# A nanobody against a bacterial VRR-NUC domain-containing protein

## The starting interface

The starting design was a 116-residue nanobody modeled against a bacterial VRR-NUC domain-containing protein, lying across a helix and the neighboring strands and loops. All structures and binding effects described here were computed, and none was tested by experiment.

Target sequence: MAKLHSDLVQKSIKYLNSLPKSNFFPYSPGPYGRRAVSDIVGCYRSRFVAVEIKIGKDTLSSLQKRFIRKAQEADGFGRACWSIEEVRQFVKDINTKLEPTTAFRLST

Starting nanobody: QVQLVESGGGLVQPRGSLRLSCAASGFTSSIFFVSWYRQAPGKEREMVSTIIKAIDFTNYSDSVKGRFTISRDNAKNTVYLHMNSLKPEDTAVYYCNALSGYNEPWGQGTQVTVSS

Predicted structure:
Amino acid sequence: MAKLHSDLVQKSIKYLNSLPKSNFFPYSPGPYGRRAVSDIVGCYRSRFVAVEIKIGKDTLSSLQKRFIRKAQEADGFGRACWSIEEVRQFVKDINTKLEPTTAFRLST
Amino acid sequence: QVQLVESGGGLVQPRGSLRLSCAASGFTSSIFFVSWYRQAPGKEREMVSTIIKAIDFTNYSDSVKGRFTISRDNAKNTVYLHMNSLKPEDTAVYYCNALSGYNEPWGQGTQVTVSS
């Protein structure tokens, strides 16, 4: 489990840092902050982005949920991801939300 | 656990400036986010600005972008909100909030009043 988690974190960072206008890091907090902080934090298209990496049936703790919520309140994005495919989908969803064109379809 | 105390509010003329302070105590190394919120009479509380200490990232709501600046002084465990070009619409109680590894404290709030 620890190796699978570490491998997915490393793969995800490599993918995320391949994106234009991105800068992502593995987060290494102080002694007591790890459970509350997302595994990967950074910026993408001038927005804060947090990614929590999960393996198997692991789920978000209440503190991890609050961290993701705070990222969203800061006009950023946060999501738990169990695979590289989910990380890619998260980026796709961010790109969709930043596109202006959906509102024009509804207005007509 | 972390505690927060705001200061620096007051009465100011339009186009004036104020600096709000959010002083942190306790396990301050566990702090990840520090945010300023404000609540005007009859309105919902809204995010004004956020600083994420771990990556030195700052963000601002559209209503304050270009006029307000968030900054920190790690030696004093204090986050500042530098407010410039103040408008009557900025009149509100300003609260600081933090997310730490242990708790999500709020300050008591500090009143900012911009005369019309």
């Amino acid at each position: 489990m620890a190796k699978l988690h570490s491998d997915l974190v490393q793969k995800s960072i490599k993918y995320l840092n391949s994106l234009p206008k991105s800068n992502f890091f593995p987060y290494s907090p102080g002694p007591y902050g790890r459970r509350a902080v997302s595994d990967i934090v950074g910026c993408y298209r001038s927005r804060f982005v947090a990614v929590e990496i999960k393996i198997g049936k692991d789920t978000l703790s209440s503190l991890q949920k609050r961290f993701i919520r705070k990222a969203q309140e800061a006009d950023g994005f946060g999501r738990a991801c169990w695979s590289i495919e989910e990380v890619r989908q998260f980026v796709k969803d961010i790109n969709t939300k930043l596109e202006p064109t959906t509102a024009f379809r509804l207005s007509t | 656990q972390v505690q927060l105390v705001e200061s620096g509010g007051g009465l100011v003329q339009p186009r004036g400036s104020l600096r709000l302070s959010c002083a942190a105590s306790g396990f301050t190394s566990s702090i990840f986010f520090v945010s300023w919120y404000r609540q005007a009479p009859g309105k919902e509380r809204e995010m004004v600005s956020t600083i994420i200490k771990a990556i030195d990232f700052t963000n601002y709501s559209d209503s304050v972008k270009g006029r307000f600046t968030i900054s920190r002084d790690n030696a004093k465990n204090t986050v500042y909100l530098h407010m410039n070009s103040l408008k009557p619409e900025d009149t509100a109680v300003y609260y600081c909030n933090a997310l730490s590894g242990y708790n999500e404290p709020w300050g008591q709030g500090t009143q900012v009043t911009v005369s019309s």

Residues were numbered sequentially along each chain, without an antibody numbering scheme. In the binder's first binding loop, CDR1, Phe32 and Phe33 both rested against target Phe67. In CDR2, Ile52, Ile55 and Phe57 gathered around Phe48 on a target strand. CDR3 and framework residues lay along the target helix, where Lys70 met the binder's Tyr37, Asn97 and Glu104.

Each trial was made from, and compared with, the best design so far, called the baseline.

## CDR1 and CDR2 near target Tyr27 and Phe48

Trial 1 put tyrosine in place of Phe32 and alanine in place of Thr50. Phe32 had touched target Tyr27, Val37 and Phe67, and Thr50 had touched target Ala74. Predicted binding was weaker, and the edits were dropped. The variant could not be placed reliably on the target. A hydroxyl in a hydrophobic patch or lost packing at Ala74 may have been responsible, but the two were not separated.

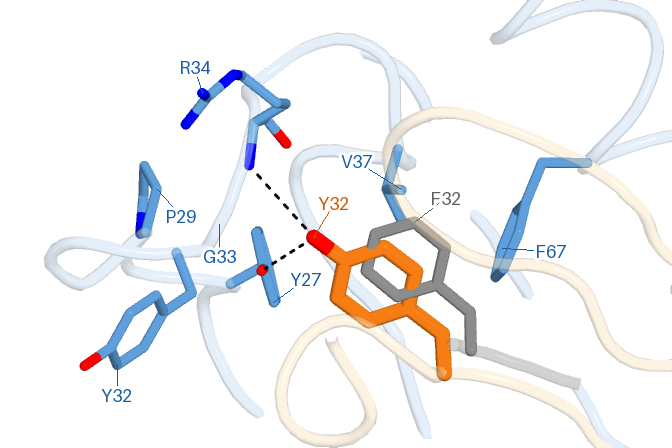
Tyrosine (orange) in place of binder Phe32 (gray), with target residues in blue, including Tyr27, Val37 and Phe67. Here and below, any dashes link polar atoms that lie close in one sampled model; the text goes by what most predictions agree on, which may be fewer bonds.

Trial 2 put valine in place of Ile52, which had rested against target Phe48. The edit was predicted to stabilize the complex, and it entered the baseline. Valine kept the same contact, so the contacts did not explain the gain. Being one carbon smaller, it may have let the surrounding hydrophobic side chains settle more comfortably.

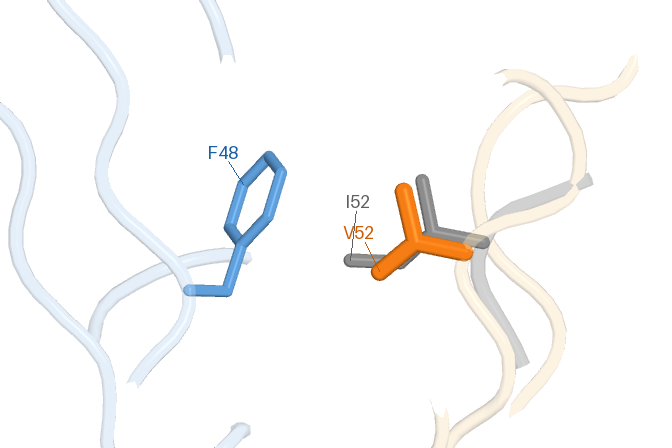
Valine in place of binder Ile52, beside target Phe48.

In trial 3, glycine stood in place of Ala54, whose methyl group had touched target Tyr27. This was predicted to be neutral, and the baseline kept alanine. Glycine made no consistent contact with the target, suggesting that the methyl group had contributed little.

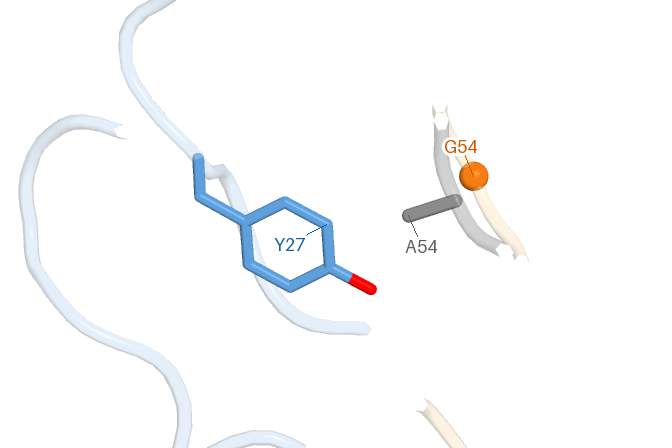
Glycine in place of binder Ala54, near target Tyr27.

## The target helix and adjoining strands

Trial 4 combined alanine in place of Ser35 with phenylalanine in place of Leu99. Ser35, in CDR1, had only grazed target Lys70, while Leu99, in CDR3, had lain against target Arg66, Phe67 and Lys70. The pair was predicted to destabilize the complex greatly and was discarded. No dependable binding arrangement emerged. A rigid ring may have crowded the helix, or the serine hydroxyl may have been missed.

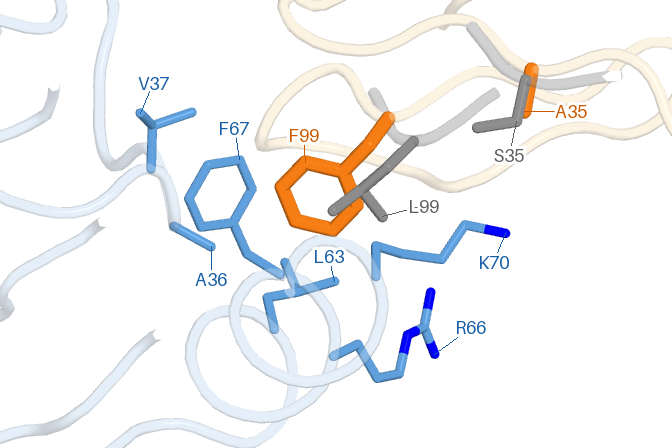
Phenylalanine in place of binder Leu99 and alanine in place of Ser35, with target Arg66, Phe67 and Lys70.

Trial 5 tried phenylalanine in place of Ile55, which had nestled among Phe25, Gly42 and Phe48 on the target strands. Predicted binding was much weaker, so isoleucine stayed. The new contacts were uncertain. Since phenylalanine is also hydrophobic, the site probably required a particular shape as well as a nonpolar surface.

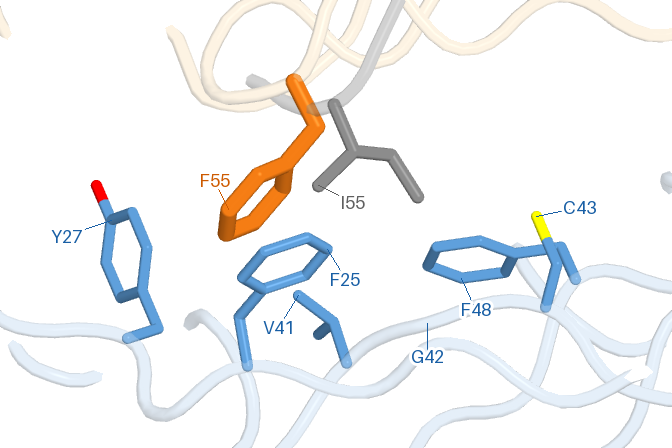
Phenylalanine in place of binder Ile55, among target Phe25, Gly42 and Phe48.

Trial 6 put aspartate in place of Ile55, at the same patch of target Phe25, Gly42 and Phe48. The edit was predicted to be strongly deleterious and was not kept. Although the model gave no trustworthy placement, a likely cost was trading fitted hydrophobic packing for a carboxylate, which is expensive to remove from water.

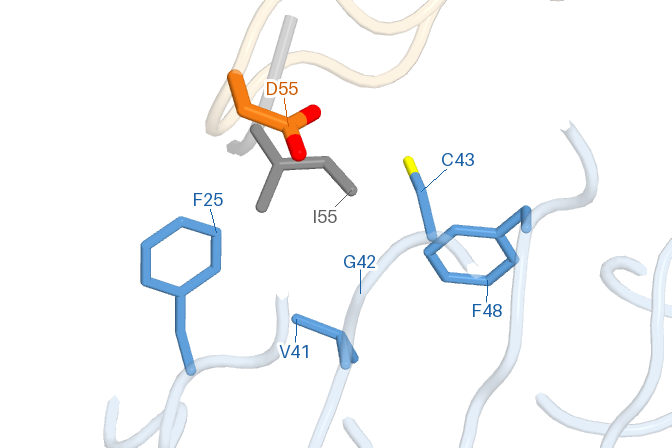
Aspartate in place of binder Ile55, overlaid on the baseline pose with target Phe25, Gly42 and Phe48.

Trial 7 paired tryptophan in place of Phe57 with aspartate in place of Glu104. In the baseline, Phe57 covered target Cys43, Ser46, Arg47 and Phe48, and Glu104 formed salt bridges with target Arg69 and Lys70. Together the edits were predicted to destabilize the complex, and both were set aside. Their contacts could not be assigned with confidence. The larger ring may have fitted poorly, or the shorter acid may have fallen short of its partners.

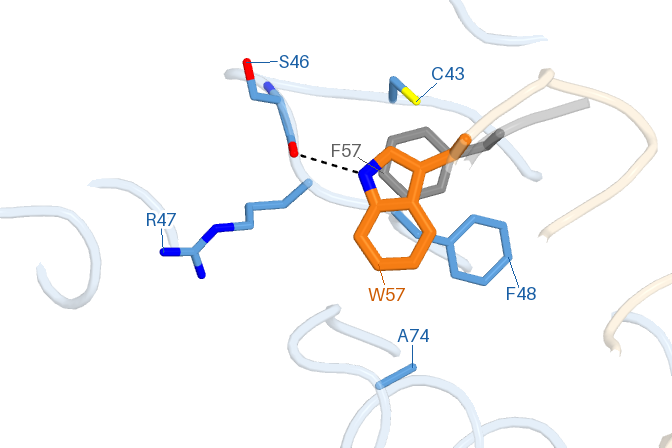
Tryptophan in place of binder Phe57, with target Cys43, Ser46, Arg47 and Phe48.

## The aromatic patch and neighboring target loop

Trial 8 put tyrosine in place of Phe32 and asparagine in place of Phe33. Phe32 had contacted target Tyr27, Val37 and Phe67, while Phe33 had spanned target Phe48, Phe67, Lys70 and Ala71. Predicted binding was far weaker, and the baseline stood. The variant had no well-defined position on the target. Making both side chains more polar probably disrupted a hydrophobic cluster, although neither edit was isolated.

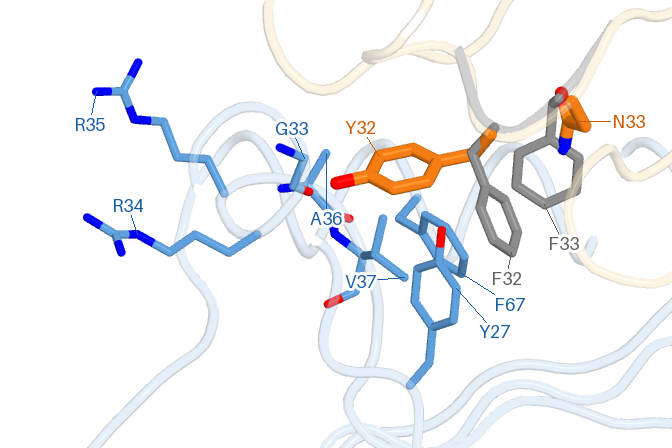
Tyrosine in place of binder Phe32 and asparagine in place of Phe33, overlaid on the baseline pose with target Tyr27, Val37 and Phe67.

In trial 9, CDR3 received arginine in place of Ser100, which had brushed target Ala36. This was predicted to destabilize the complex severely, and serine was retained. No reliable contacts were available to explain the result. A long, positive side chain may have lacked room or been repelled by nearby target arginines such as Arg66.

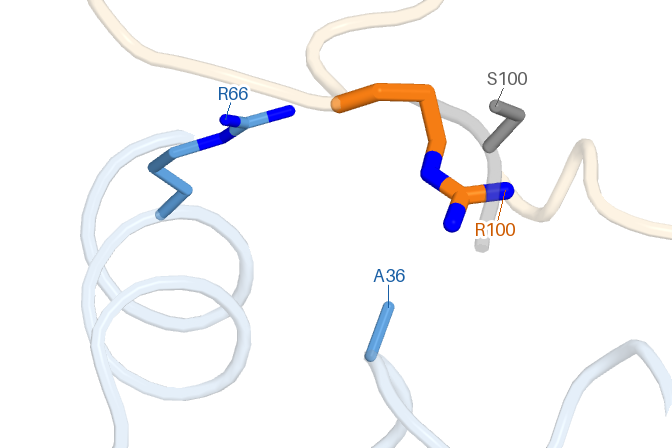
Arginine in place of binder Ser100, overlaid on the baseline pose with target Ala36 and Arg66.

Trial 10 introduced tryptophan in place of Ala54, next to target Tyr27. Predicted binding was much weaker, and the edit was dropped. The ring's position remained uncertain. Given that glycine had been tolerated, limited space seemed a likelier cause than loss of the alanine contact.

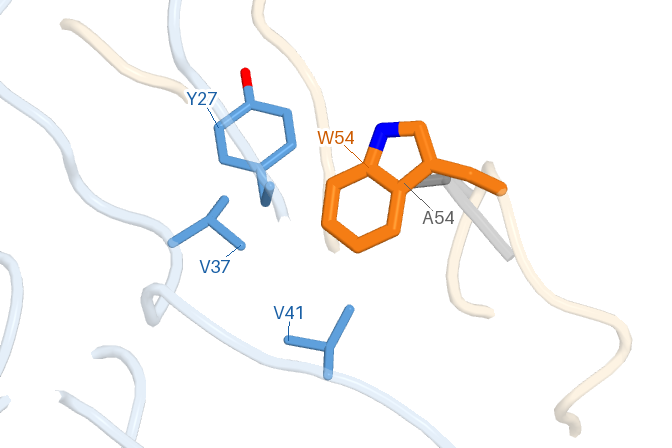
Tryptophan in place of binder Ala54, with target Tyr27, Val37 and Val41.

Trial 11 put arginine in place of Ala54, again altering the contact with target Tyr27. It too was predicted to be strongly deleterious, leaving the baseline unchanged. The model did not settle on a credible arrangement. Chemically different large residues had now fared alike here, which pointed to size as the constraint.

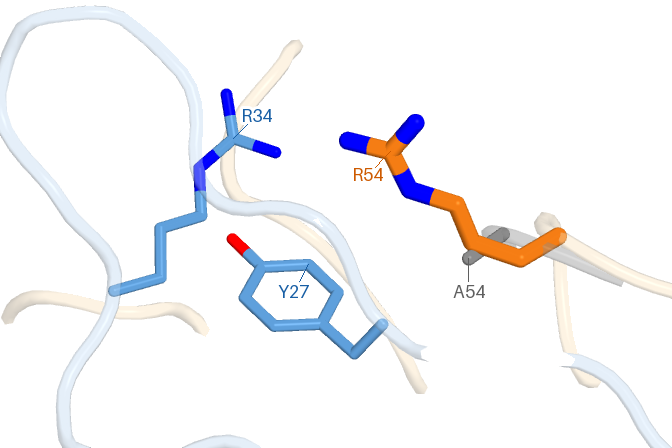
Arginine in place of binder Ala54, with target Tyr27 and Arg34.

Trial 12 combined histidine in place of Phe33 with phenylalanine in place of Gly101. Phe33 had sat between target Phe48 and helix residues Phe67, Lys70 and Ala71, whereas Gly101 had only skimmed target Ala36 and Leu63. The combination was predicted to destabilize the complex greatly and was not carried forward. Its contacts were unresolved. Histidine may have been too polar for that hydrophobic site, or the added ring may have distorted CDR3.

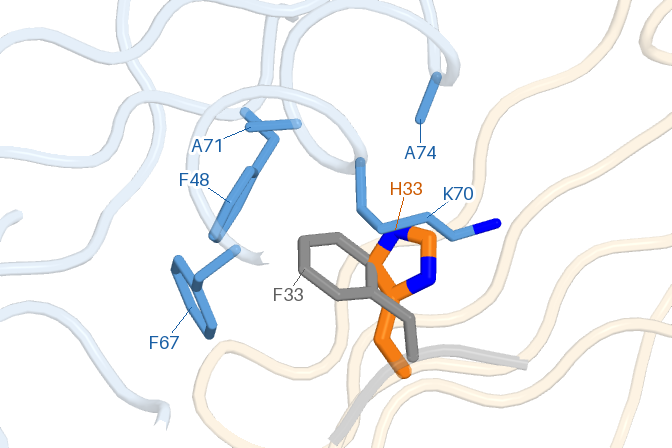
Histidine in place of binder Phe33, overlaid on the baseline pose with target Phe48, Phe67, Lys70 and Ala71.

Trial 13 tried lysine in place of Ile55, the side chain lying against target Phe25, Gly42 and Phe48. Predicted binding was far weaker, and isoleucine again stayed. Lysine could not be placed with confidence. With an aromatic ring and both charges disfavored, the site appeared to need a compact, branched hydrocarbon.

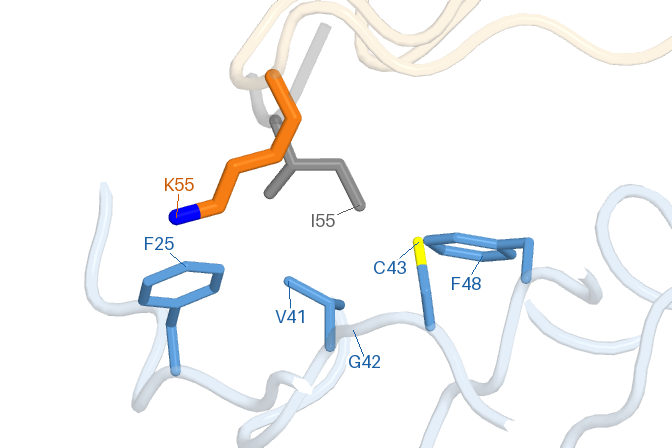
Lysine in place of binder Ile55, overlaid on the baseline pose with target Phe25, Gly42 and Phe48.

## Along the target loop and helix

Trial 14 put glutamate in place of Gly101, which had made only glancing contact with target Ala36 and Leu63. The edit was predicted to be beneficial and joined Val52 in the baseline. Glu101 formed a salt bridge with target Arg34, and binder Ser35 gained a hydrogen bond to target Lys70. The acid probably helped by complementing the positive charge of the target loop.

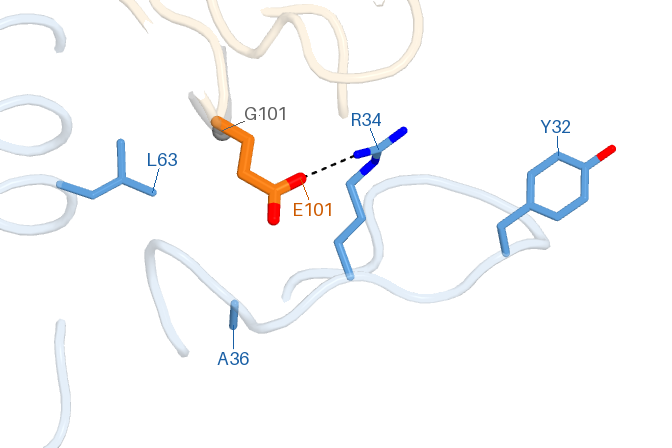
Glutamate in place of binder Gly101, with target Tyr32, Arg34, Ala36 and Leu63.

Trial 15 put glycine in place of Ser35, now hydrogen-bonded to target Lys70. This was predicted to destabilize the complex sharply, so serine was kept. The variant's binding geometry was unclear. Removing the side chain eliminated the hydroxyl, but it may also have loosened the nanobody's backbone or left a gap beneath the interface.

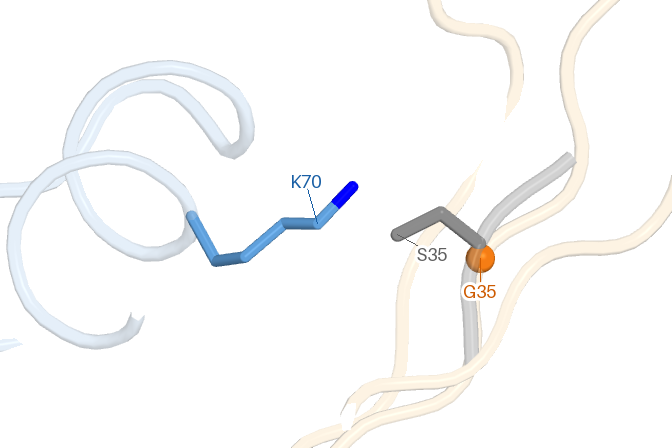
Glycine in place of binder Ser35, near target Lys70.

Trial 16 brought isoleucine in place of Lys53 and tryptophan in place of Asn59, both in CDR2. Lys53 had made no lasting target contact, and Asn59 had hydrogen-bonded to the backbone of target Ala74. Predicted binding was stronger, and both edits were kept.

Trp59 preserved that backbone bond, lay against target Ala74 and Asp75, and hydrogen-bonded to Asp75. Ile53, like the lysine, had no regular partner. Elsewhere, binder Tyr37 gained packing against target Glu73, and binder Glu104 traded a salt bridge with target Arg69 for one with Lys70. Binder Ser35 lost its bond to Lys70, and binder Thr50 lost its contact with Ala74. Broader coverage of the helix end by tryptophan was a plausible explanation, but neither edit was tried alone.

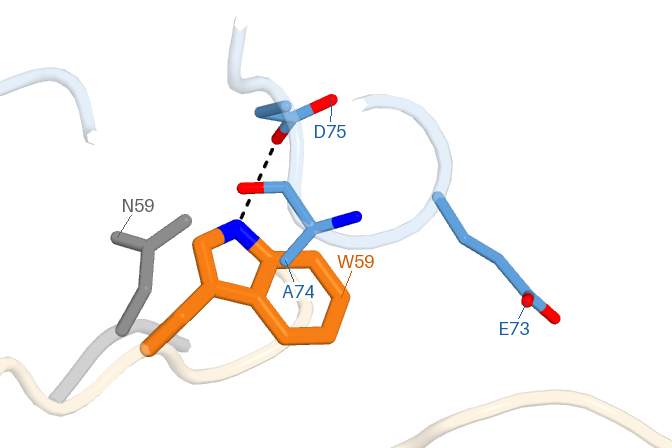
Tryptophan in place of binder Asn59, with target Glu73, Ala74 and Asp75.

## The whole interface

The best design carried valine in place of Ile52, isoleucine in place of Lys53, tryptophan in place of Asn59 and glutamate in place of Gly101. Its predicted binding was much stronger than that of the starting design, and its interface was modeled with confidence. The Glu101 bridge to target Arg34 was not among its final contacts, so that pairing remained tentative.

Final nanobody: QVQLVESGGGLVQPRGSLRLSCAASGFTSSIFFVSWYRQAPGKEREMVSTIVIAIDFTWYSDSVKGRFTISRDNAKNTVYLHMNSLKPEDTAVYYCNALSEYNEPWGQGTQVTVSS

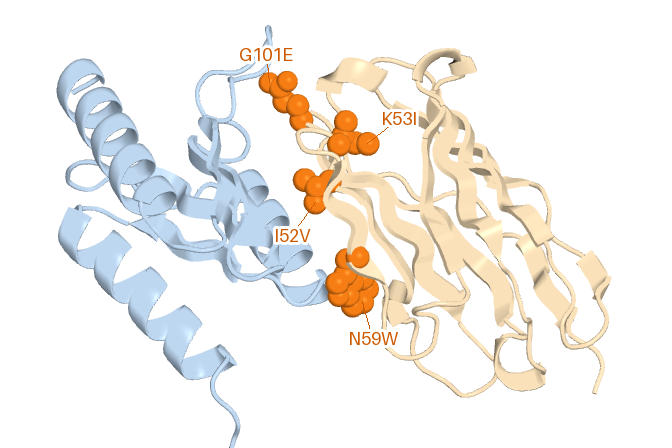
The final complex, with the target in pale blue, the binder in pale orange and side chains that differ from the start as orange spheres.

The predictions favored a closely fitted hydrophobic center over target Phe25, Phe48 and Phe67. On the binder, that meant valine at 52, isoleucine at 55 and a very small residue at 54. They also favored keeping Phe32, Phe33, Phe57 and Leu99, although these were changed only in paired edits.

Around that center, the favored binder offered polar partners to target Arg66, Lys70 and Glu73 through Tyr37, Asn97 and Glu104. It kept serine at 35, carried an acid at 101, and had tryptophan at 59 together with isoleucine at 53. The clearest things to avoid, by these predictions, were bulk at 54, a ring or a charge at 55, arginine at 100 and glycine at 35.